# Nanobody contacts on a Schistocephalus solidus polyadenylation factor

A protein surface that mixes hydrophobic patches with charges of both signs poses a double problem: a binder must cover the nonpolar side chains while placing its own charges among their attracting and repelling neighbours. Here that surface belongs to the cleavage/polyadenylation specificity factor A subunit N-terminal domain-containing protein of Schistocephalus solidus, and the binder is a 118-residue nanobody. All structures and binding effects described here are computed, not measured.

Target sequence: MPFRQGFIALCEESLKSFDHQGSFVSDITLSGIVHPSILTHLAVVVTDTWYVLVANRHFDGLSENSSISLHGIDGTHHSSYAMPKGAQVTAMCPSESKFGKVNETEVLTVVGSSDGVIRFLLFDLRTPSKLVRWFSV

Starting nanobody: QVQLVESGGGLVRPGGSLRLSCAASGSGFRLYIFGWYRQAPGKQRELVARILPKGDTGYADSVKGRFTISRDNAKNAVYLQMNSLKPEDTAVYYCNARHKLNPGEQYWGQGTQVTVSS

The predicted pose of the binder on its target:
């Protein structure tokens, strides 16, 4: 069922949903996340239903990378964007639904990162995300 | 703000063991990824082990199976157990703390010398 009232919070590297009165409803388990990982940013995107964008740092031995993934409110993975090596997400802002919604399945997101580049990322429910535009700051 | 102080270095024969300690002072110990780096004369500093806030560890191939990183959140301390030491392990060892959320926020200790020789 779509989540129509309440909020989602990033709590100590987990996602938890709460109703409009602040009462805990459930944990949200994200599928498709590369582990081990540290979740760093969260944004809720509302179109005809609710989606969650999550930024994370993930590790493979001593190597680390950052990525952003789009999930349903039930945690189901839909798409991801891998940041270039050495670039960590510093800010993440999905566009307003009216202007950032190309269609029912796409979410446009503005991402700031530690490499000084602002990226416009298009996330889709079925296909890999892609970089639409960028510029250096 | 975090300050890091290493200890436990010294001279040891090949095949011996040492345990390095890193005492962290300041707030928010649980917010940091800790790592041990080493630097031999004339070489670049290299990461040899790291430990995530939840305890997941990673190691360089050159030390895998011989070194163990650990953290004690109650004591605000990080450790590196070094077994089966080789002359190639001779270096200054540095403790490093990197914030899990804030890119670029990191801190270094002053280093502790480890010398492996007969």
């Amino acid at each position: 069922m779509p989540f129509r009232q309440g909020f989602i919070a990033l709590c100590e590297e987990s996602l938890k949903s709460f109703d409009h009165q602040g009462s805990f409803v459930s944990d949200i388990t994200l599928s498709g996340i590369v582990h081990p990982s540290i979740l760093t940013h969260l944004a809720v995107v509302v179109t005809d239903t609710w989606y969650v964008l999550v930024a994370n740092r993930h590790f493979d031995g001593l190597s680390e990378n950052s990525s952003i993934s789009l999930h349903g409110i039930d945690g189901t993975h839909h798409s991801s964007y891998a940041m270039p090596k050495g670039a960590q997400v510093t800010a993440m802002c999905p566009s307003e639904s009216k202007f950032g919604k190309v269609n029912e399945t796409e979410v446009l997101t503005v991402v700031g990162s530690s490499d000084g580049v602002i990226r416009f990322l298009l996330f889709d429910l079925r296909t890999p995300s892609k970089l639409v535009r960028w510029f250096s700051v | 703000q975090v300050q890091l102080v290493e200890s436990g270095g010294g001279l040891v024969r090949p095949g011996g063991s040492l345990r390095l300690s890193c005492a962290a002072s300041g707030s928010g110990f649980r917010l940091y990824i800790f790592g041990w780096y080493r630097q031999a004369p004339g070489k670049q500093r290299e990461l040899v082990a790291r430990i995530l806030p939840k305890g997941d560890t990673g190691y360089a191939d050159s030390v895998k199976g011989r070194f163990t990183i650990s953290r004690d959140n109650a004591k605000n301390a990080v450790y590196l157990q070094m077994n089966s030491l080789k002359p190639e392990d001779t270096a200054v060892y540095y403790c490093n703390a990197r914030h899990k959320l804030n890119p670029g926020e990191q801190y270094w200790g002053q280093g502790t010398q480890v010398t492996v020789s007969s």

Numbering is sequential along each chain and follows no antibody scheme. Each trial is compared with the parent sequence, the best design up to that point.

## The starting interface

The binder's I33 in CDR1 rests against target I38 and F59, and its framework residue L47 meets target L62. CDR2 spans the target surface from E13 and P36 to F59 and G61, while CDR3 reaches target I38, T40, R57, E64, Q88 and T90.

## Loop contacts around target I38, R57 and F59

Trial 1 introduces H99F/P103Q in CDR3, and the variant is probably a much weaker binder than the parent sequence. Originally, the backbone of H99 hydrogen-bonds to target R57, and P103 lies against target Q88 and T90. Replacing proline may loosen the loop, but the variant has no reliable docked structure from which to judge either mutation.

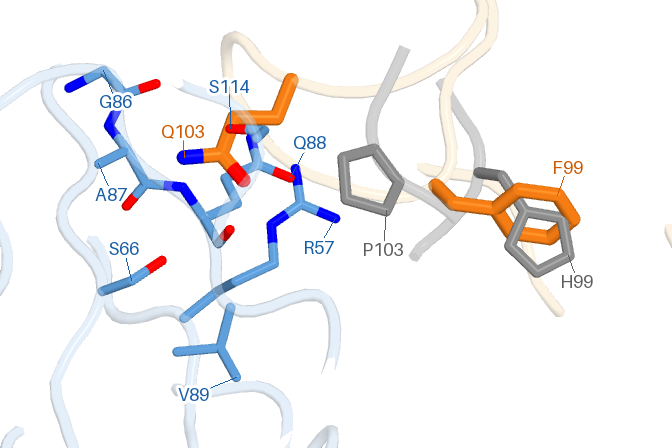
H99F/P103Q laid onto the parent's pose near target R57, Q88 and S114, with old side chains gray, new ones orange and target residues blue. The close-ups each come from a single predicted structure, whose polar contacts are dashed; only those that persist from model to model count as bonds in the text.

In trial 2, P53K/K54G in CDR2 may leave the binder far less potent. The parent's P53 only grazes target I38, whereas K54 forms a salt bridge with target E13. No dependable pose emerges, though moving the lysine along by one position and replacing a rigid residue with a flexible pair could disturb both the loop and its charge pairing.

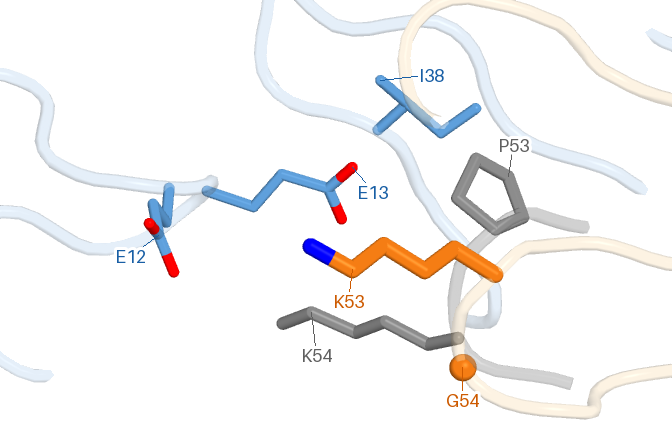
P53K/K54G laid onto the parent's pose, with target E12, E13 and I38.

With I33F/R50P in trial 3, predicted binding weakens sharply. Both original residues contact target F59, and R50 in CDR2 also donates a hydrogen bond to the backbone of target G61. Proline cannot reproduce that bond, and phenylalanine may crowd the space at position 33, although the uncertain placement of the variant leaves both ideas untested.

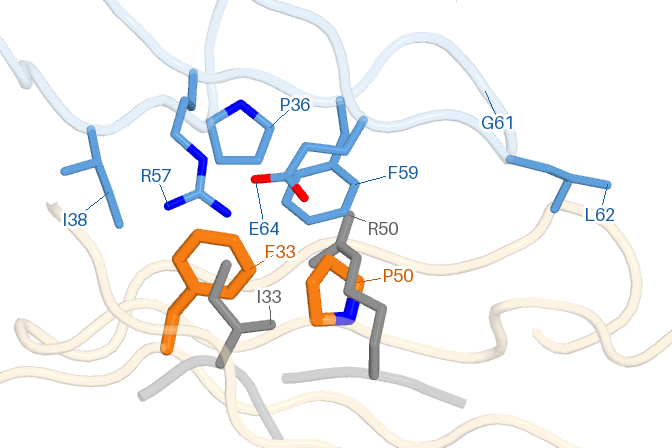
I33F/R50P with target I38, F59, G61 and L62.

The Y59K/R98K variant of trial 4 is probably far weaker than the parent sequence. The binder's Y59 in CDR2 just brushes target L62, and its R98 in CDR3 pairs with target E64 while sitting near the like charge of target R57. Lysine keeps the positive charge at 98, so these contacts do not readily explain the loss, and the new complex cannot be modelled with confidence.

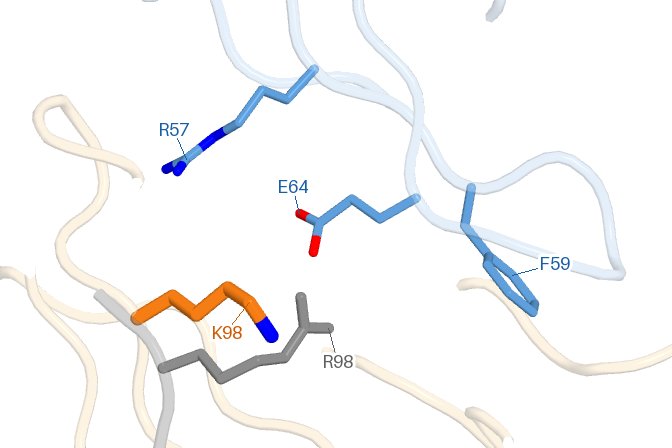
R98K with target R57, F59 and E64.

Trial 5 makes I33L/Y59W, which may greatly reduce potency. Leucine is as hydrophobic as isoleucine but branches differently, which could spoil the fit against target I38 and F59. Tryptophan adds bulk near target L62. Without a trustworthy pose, either mutation could be responsible.

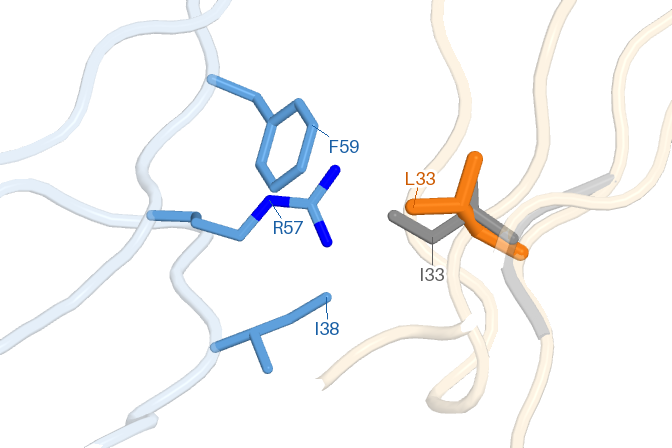
I33L laid onto the parent's pose, with target I38, R57 and F59.

With L52T/K100N in trial 6, computed binding drops steeply. In the parent, L52 of CDR2 covers target P36 and F59, and K100 of CDR3 lies on target I38 with a backbone hydrogen bond to target R57. The variant finds no convincing orientation, perhaps because both replacements are shorter and bring polar groups close to nonpolar surface.

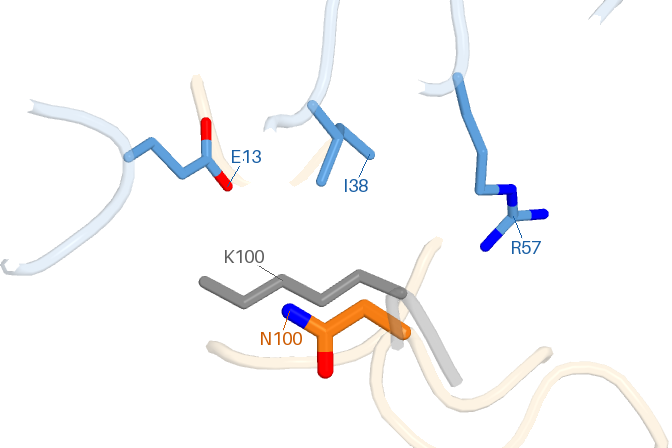
K100N laid onto the parent's pose, with target E13, I38 and R57.

Trial 7 tests P53L/D56R in CDR2, and this variant is probably a far weaker binder. It removes the proline beside target I38 and reverses the charge of the residue touching target P36. A change in loop shape is plausible, but the docking is too uncertain to show a cause.

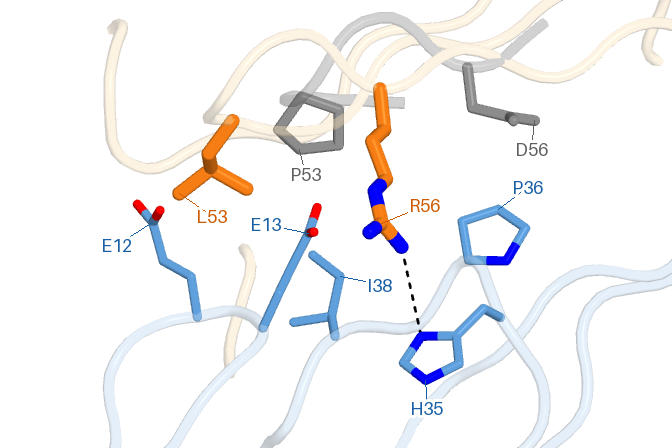
P53L/D56R with target E12, E13, P36 and I38.

## The target surface at T40, T90 and P36

In trial 8, K100V/L101T in CDR3 may make the binder more potent than the parent sequence. V100 retains the contact with target I38 and the backbone hydrogen bond to target R57, and T101 takes over the contact with target T40. The binder's R50 also gains contact with target L62.

Valine plausibly suits I38 while removing a positive charge from the vicinity of R57, and threonine matches the small, partly polar T40. Both residues branch at the beta carbon, which may also restrain the loop. Their contributions cannot be separated, and both are carried forward.

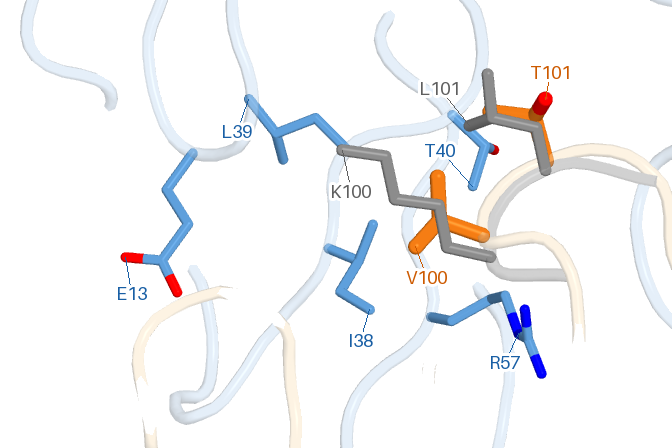
K100V/L101T with target I38, T40 and R57.

With R50F/P103E in trial 9, binding is predicted to weaken greatly. F50 still contacts target F59 and L62 but cannot hydrogen-bond to the backbone of target G61, and the binder's I33 loses F59. E103 keeps target Q88 and T90 but gives up the proline's contact with target S114.

New salt bridges link E103 to target R57 and the binder's R30 to target E12, and the binder's L52 reaches target I38. These additions apparently fail to offset the lost contacts or the loss of proline's rigidity.

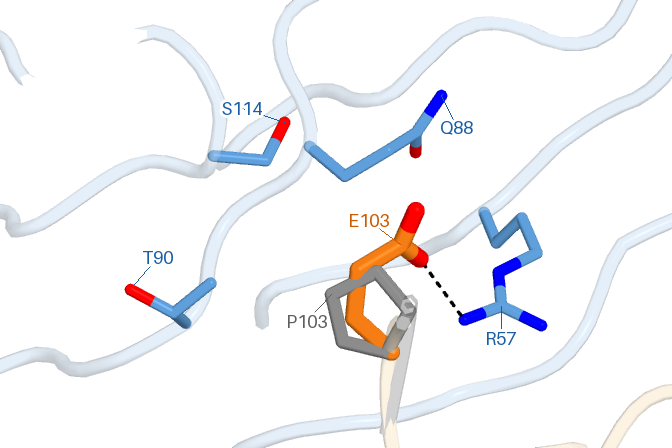
P103E with target R57, Q88, T90 and S114.

The L52R/T101S variant of trial 10 is probably much weaker than the parent sequence, and it docks differently. R52 leaves target P36 and F59 to form a salt bridge with target D74 and a hydrogen bond with target H78. S101 leaves target T40 for target W50 and a backbone hydrogen bond to target Q5. The relocation suggests that the original hydrophobic patch accommodates arginine poorly, though the smaller side chain at 101 may contribute.

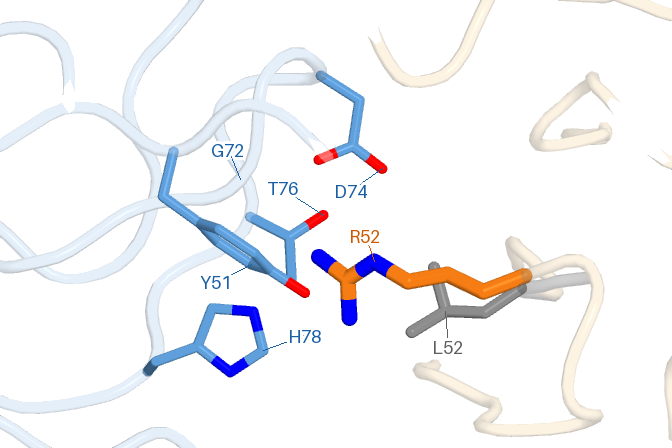
L52R with target D74, T76 and H78, with the old binder laid onto the new pose.

## CDR3 at target R57 and E64, with CDR2 alongside

Trial 11 introduces R98D/G104L in CDR3, which may increase potency. The charge reversal exchanges partners: D98 forms a salt bridge with target R57, which lies unfavorably close to the parent's arginine, and now faces the like charge of target E64. The binder's P103 loses contact with target Q88.

Pairing with R57 may be worth more than pairing with E64. However, L104 could also help by limiting loop flexibility, even though neither it nor the glycine it replaces holds a steady target contact. Both mutations enter the parent sequence.

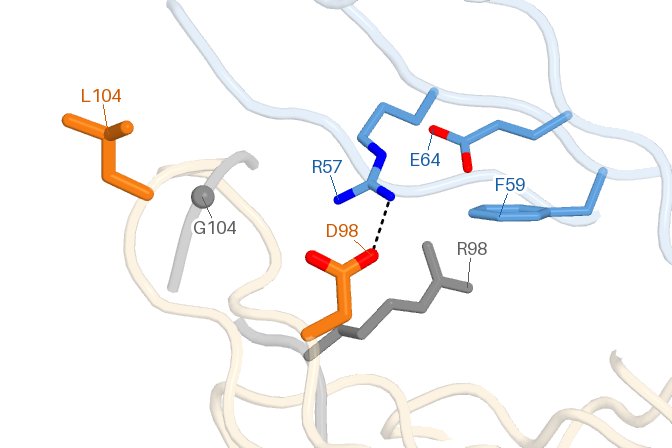
R98D/G104L with target R57, F59 and E64.

With R50T/D98R in trial 12, predicted binding weakens. T50 keeps target L62 but no longer reaches target F59. The restored R98 pairs with target E64 and again confronts target R57, while the binder's P103 regains target Q88. The result is consistent with a preference for an acid at 98, but the shortened side chain at 50 could equally account for it.

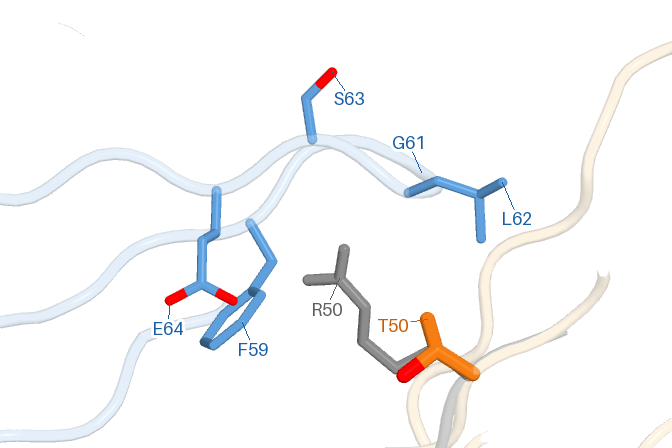
R50T with target F59, G61 and L62.

Trial 13 makes L52G/P103N, and the variant is probably a much weaker binder. Glycine at 52 gives up the packing against target P36 and F59, and N103 touches target Q88 in place of target T90 and S114. Lost hydrophobic coverage and greater freedom in both loops are likely costs.

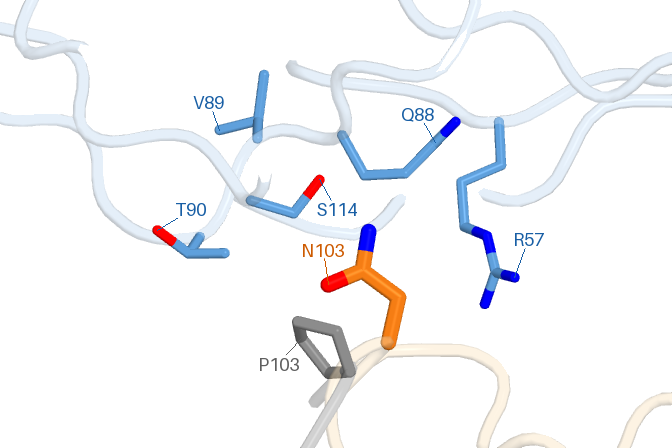
P103N with target Q88, T90 and S114.

In trial 14, D98E/H99L in CDR3 may render the binder more potent. E98 preserves the salt bridge with target R57 and remains near target E64. L99 only skims R57, without the backbone hydrogen bond that H99 makes.

Other binder residues adjust: L52 gains target I38, K54 gains target E12, and N102 contacts target T90 as P103 releases T90 and S114. Glutamate's extra methylene may let the salt bridge persist while the loops settle differently, although the leucine could also drive the shift. Both mutations are retained.

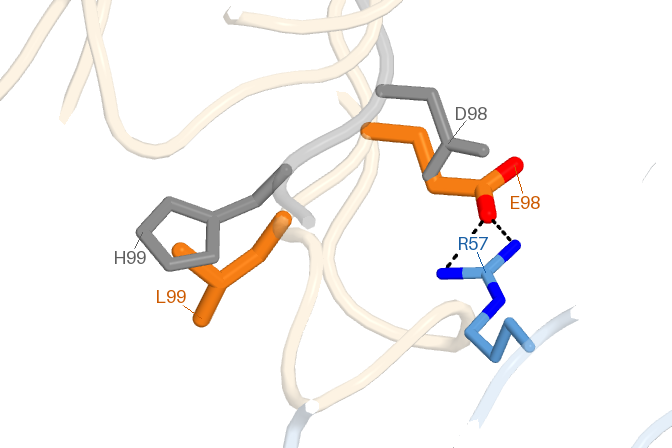
D98E/H99L with target R57.

## CDR2 beside target E12, E13 and P36

With L52F/K54P in trial 15, computed binding declines. F52 contacts target I38 and F59 just as leucine does. P54 lies against target E13 and I38 but cannot keep the salt bridge that the parent's K54 makes with target E12.

The disturbance spreads through the binder. I33 loses target I38, and R50 leaves target F59 and G61 to pair with target E64, near the like charge of target R57. The larger ring may displace its neighbours, or the proline may reshape CDR2.

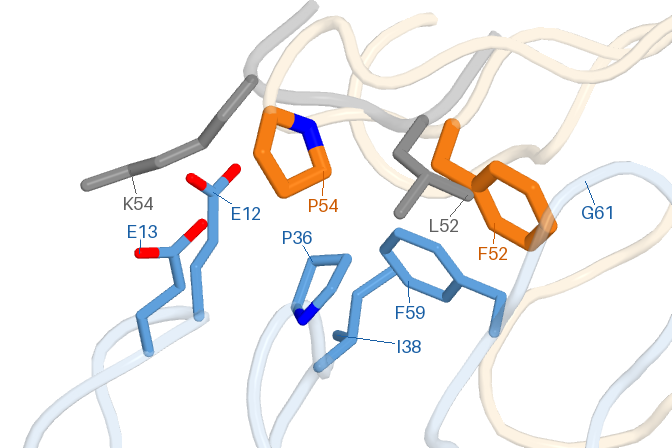
L52F/K54P with target E12, E13, I38 and F59.

The D56E/Y59H variant of trial 16 probably binds about as well as the parent sequence. E56 keeps the contact with target P36 and avoids the aspartate's close approach to target E13, while H59 touches target L62 as lightly as tyrosine does. The binder's K54 loses its salt bridge with target E12, and its N102 loses target T90. Relieved repulsion may balance these losses, and the parent sequence stays unchanged.

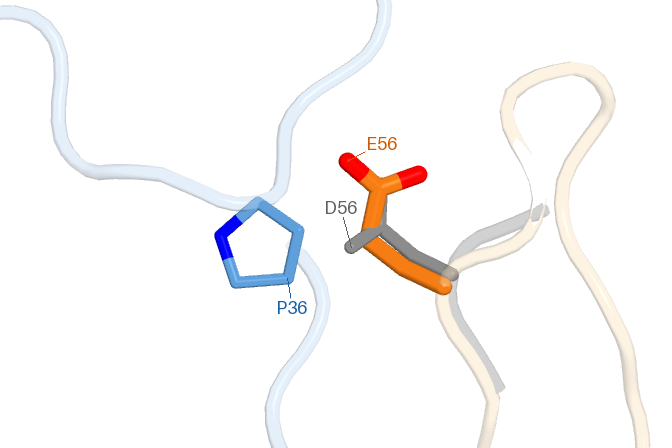
D56E with target P36.

## The resulting complex

The best design comes from trial 14 and carries R98E/H99L/K100V/L101T/G104L relative to the start, all in CDR3. It is predicted to bind far better than the starting nanobody, and its interface is modelled with confidence. In this final model, the binder's N102, P103 and L104 rest against target T90, Q88 and S114, respectively.

Final nanobody: QVQLVESGGGLVRPGGSLRLSCAASGSGFRLYIFGWYRQAPGKQRELVARILPKGDTGYADSVKGRFTISRDNAKNAVYLQMNSLKPEDTAVYYCNAELVTNPLEQYWGQGTQVTVSS

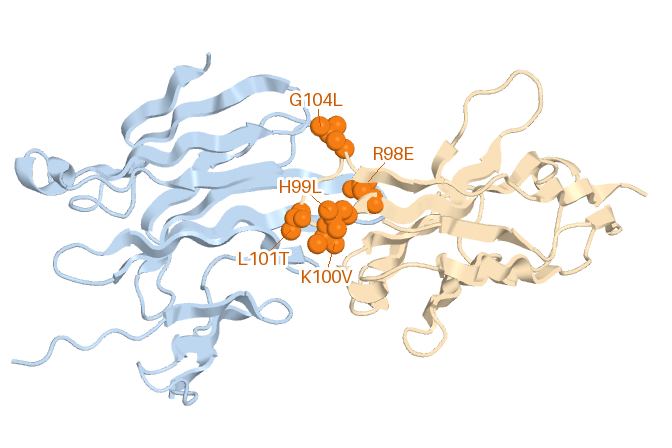
The whole final complex, with the target pale blue, the binder pale orange and side chains that differ from the start as orange spheres.

## What the target asks of a binder

The predictions favor aliphatic coverage of target I38 and F59, supplied by the binder's I33, L52 and V100, with L47 against target L62. They also favor R50, whose long side chain can lie along target F59 and hydrogen-bond to the backbone of target G61, and K54 beside the acidic target pair E12 and E13. In CDR3, the preferred arrangement places an acid at 98 against target R57, maintains the backbone hydrogen bond from 100 to that same arginine, and sets threonine at 101 against target T40.

The same predictions argue against shrinking, enlarging or charging L52, replacing I33, R50 or K54, and removing the prolines at 53 and 103. New salt bridges appear to be a poor trade when established packing is lost. Because every trial changes two residues, these preferences are inferences from paired mutations, and no single residue's contribution is isolated.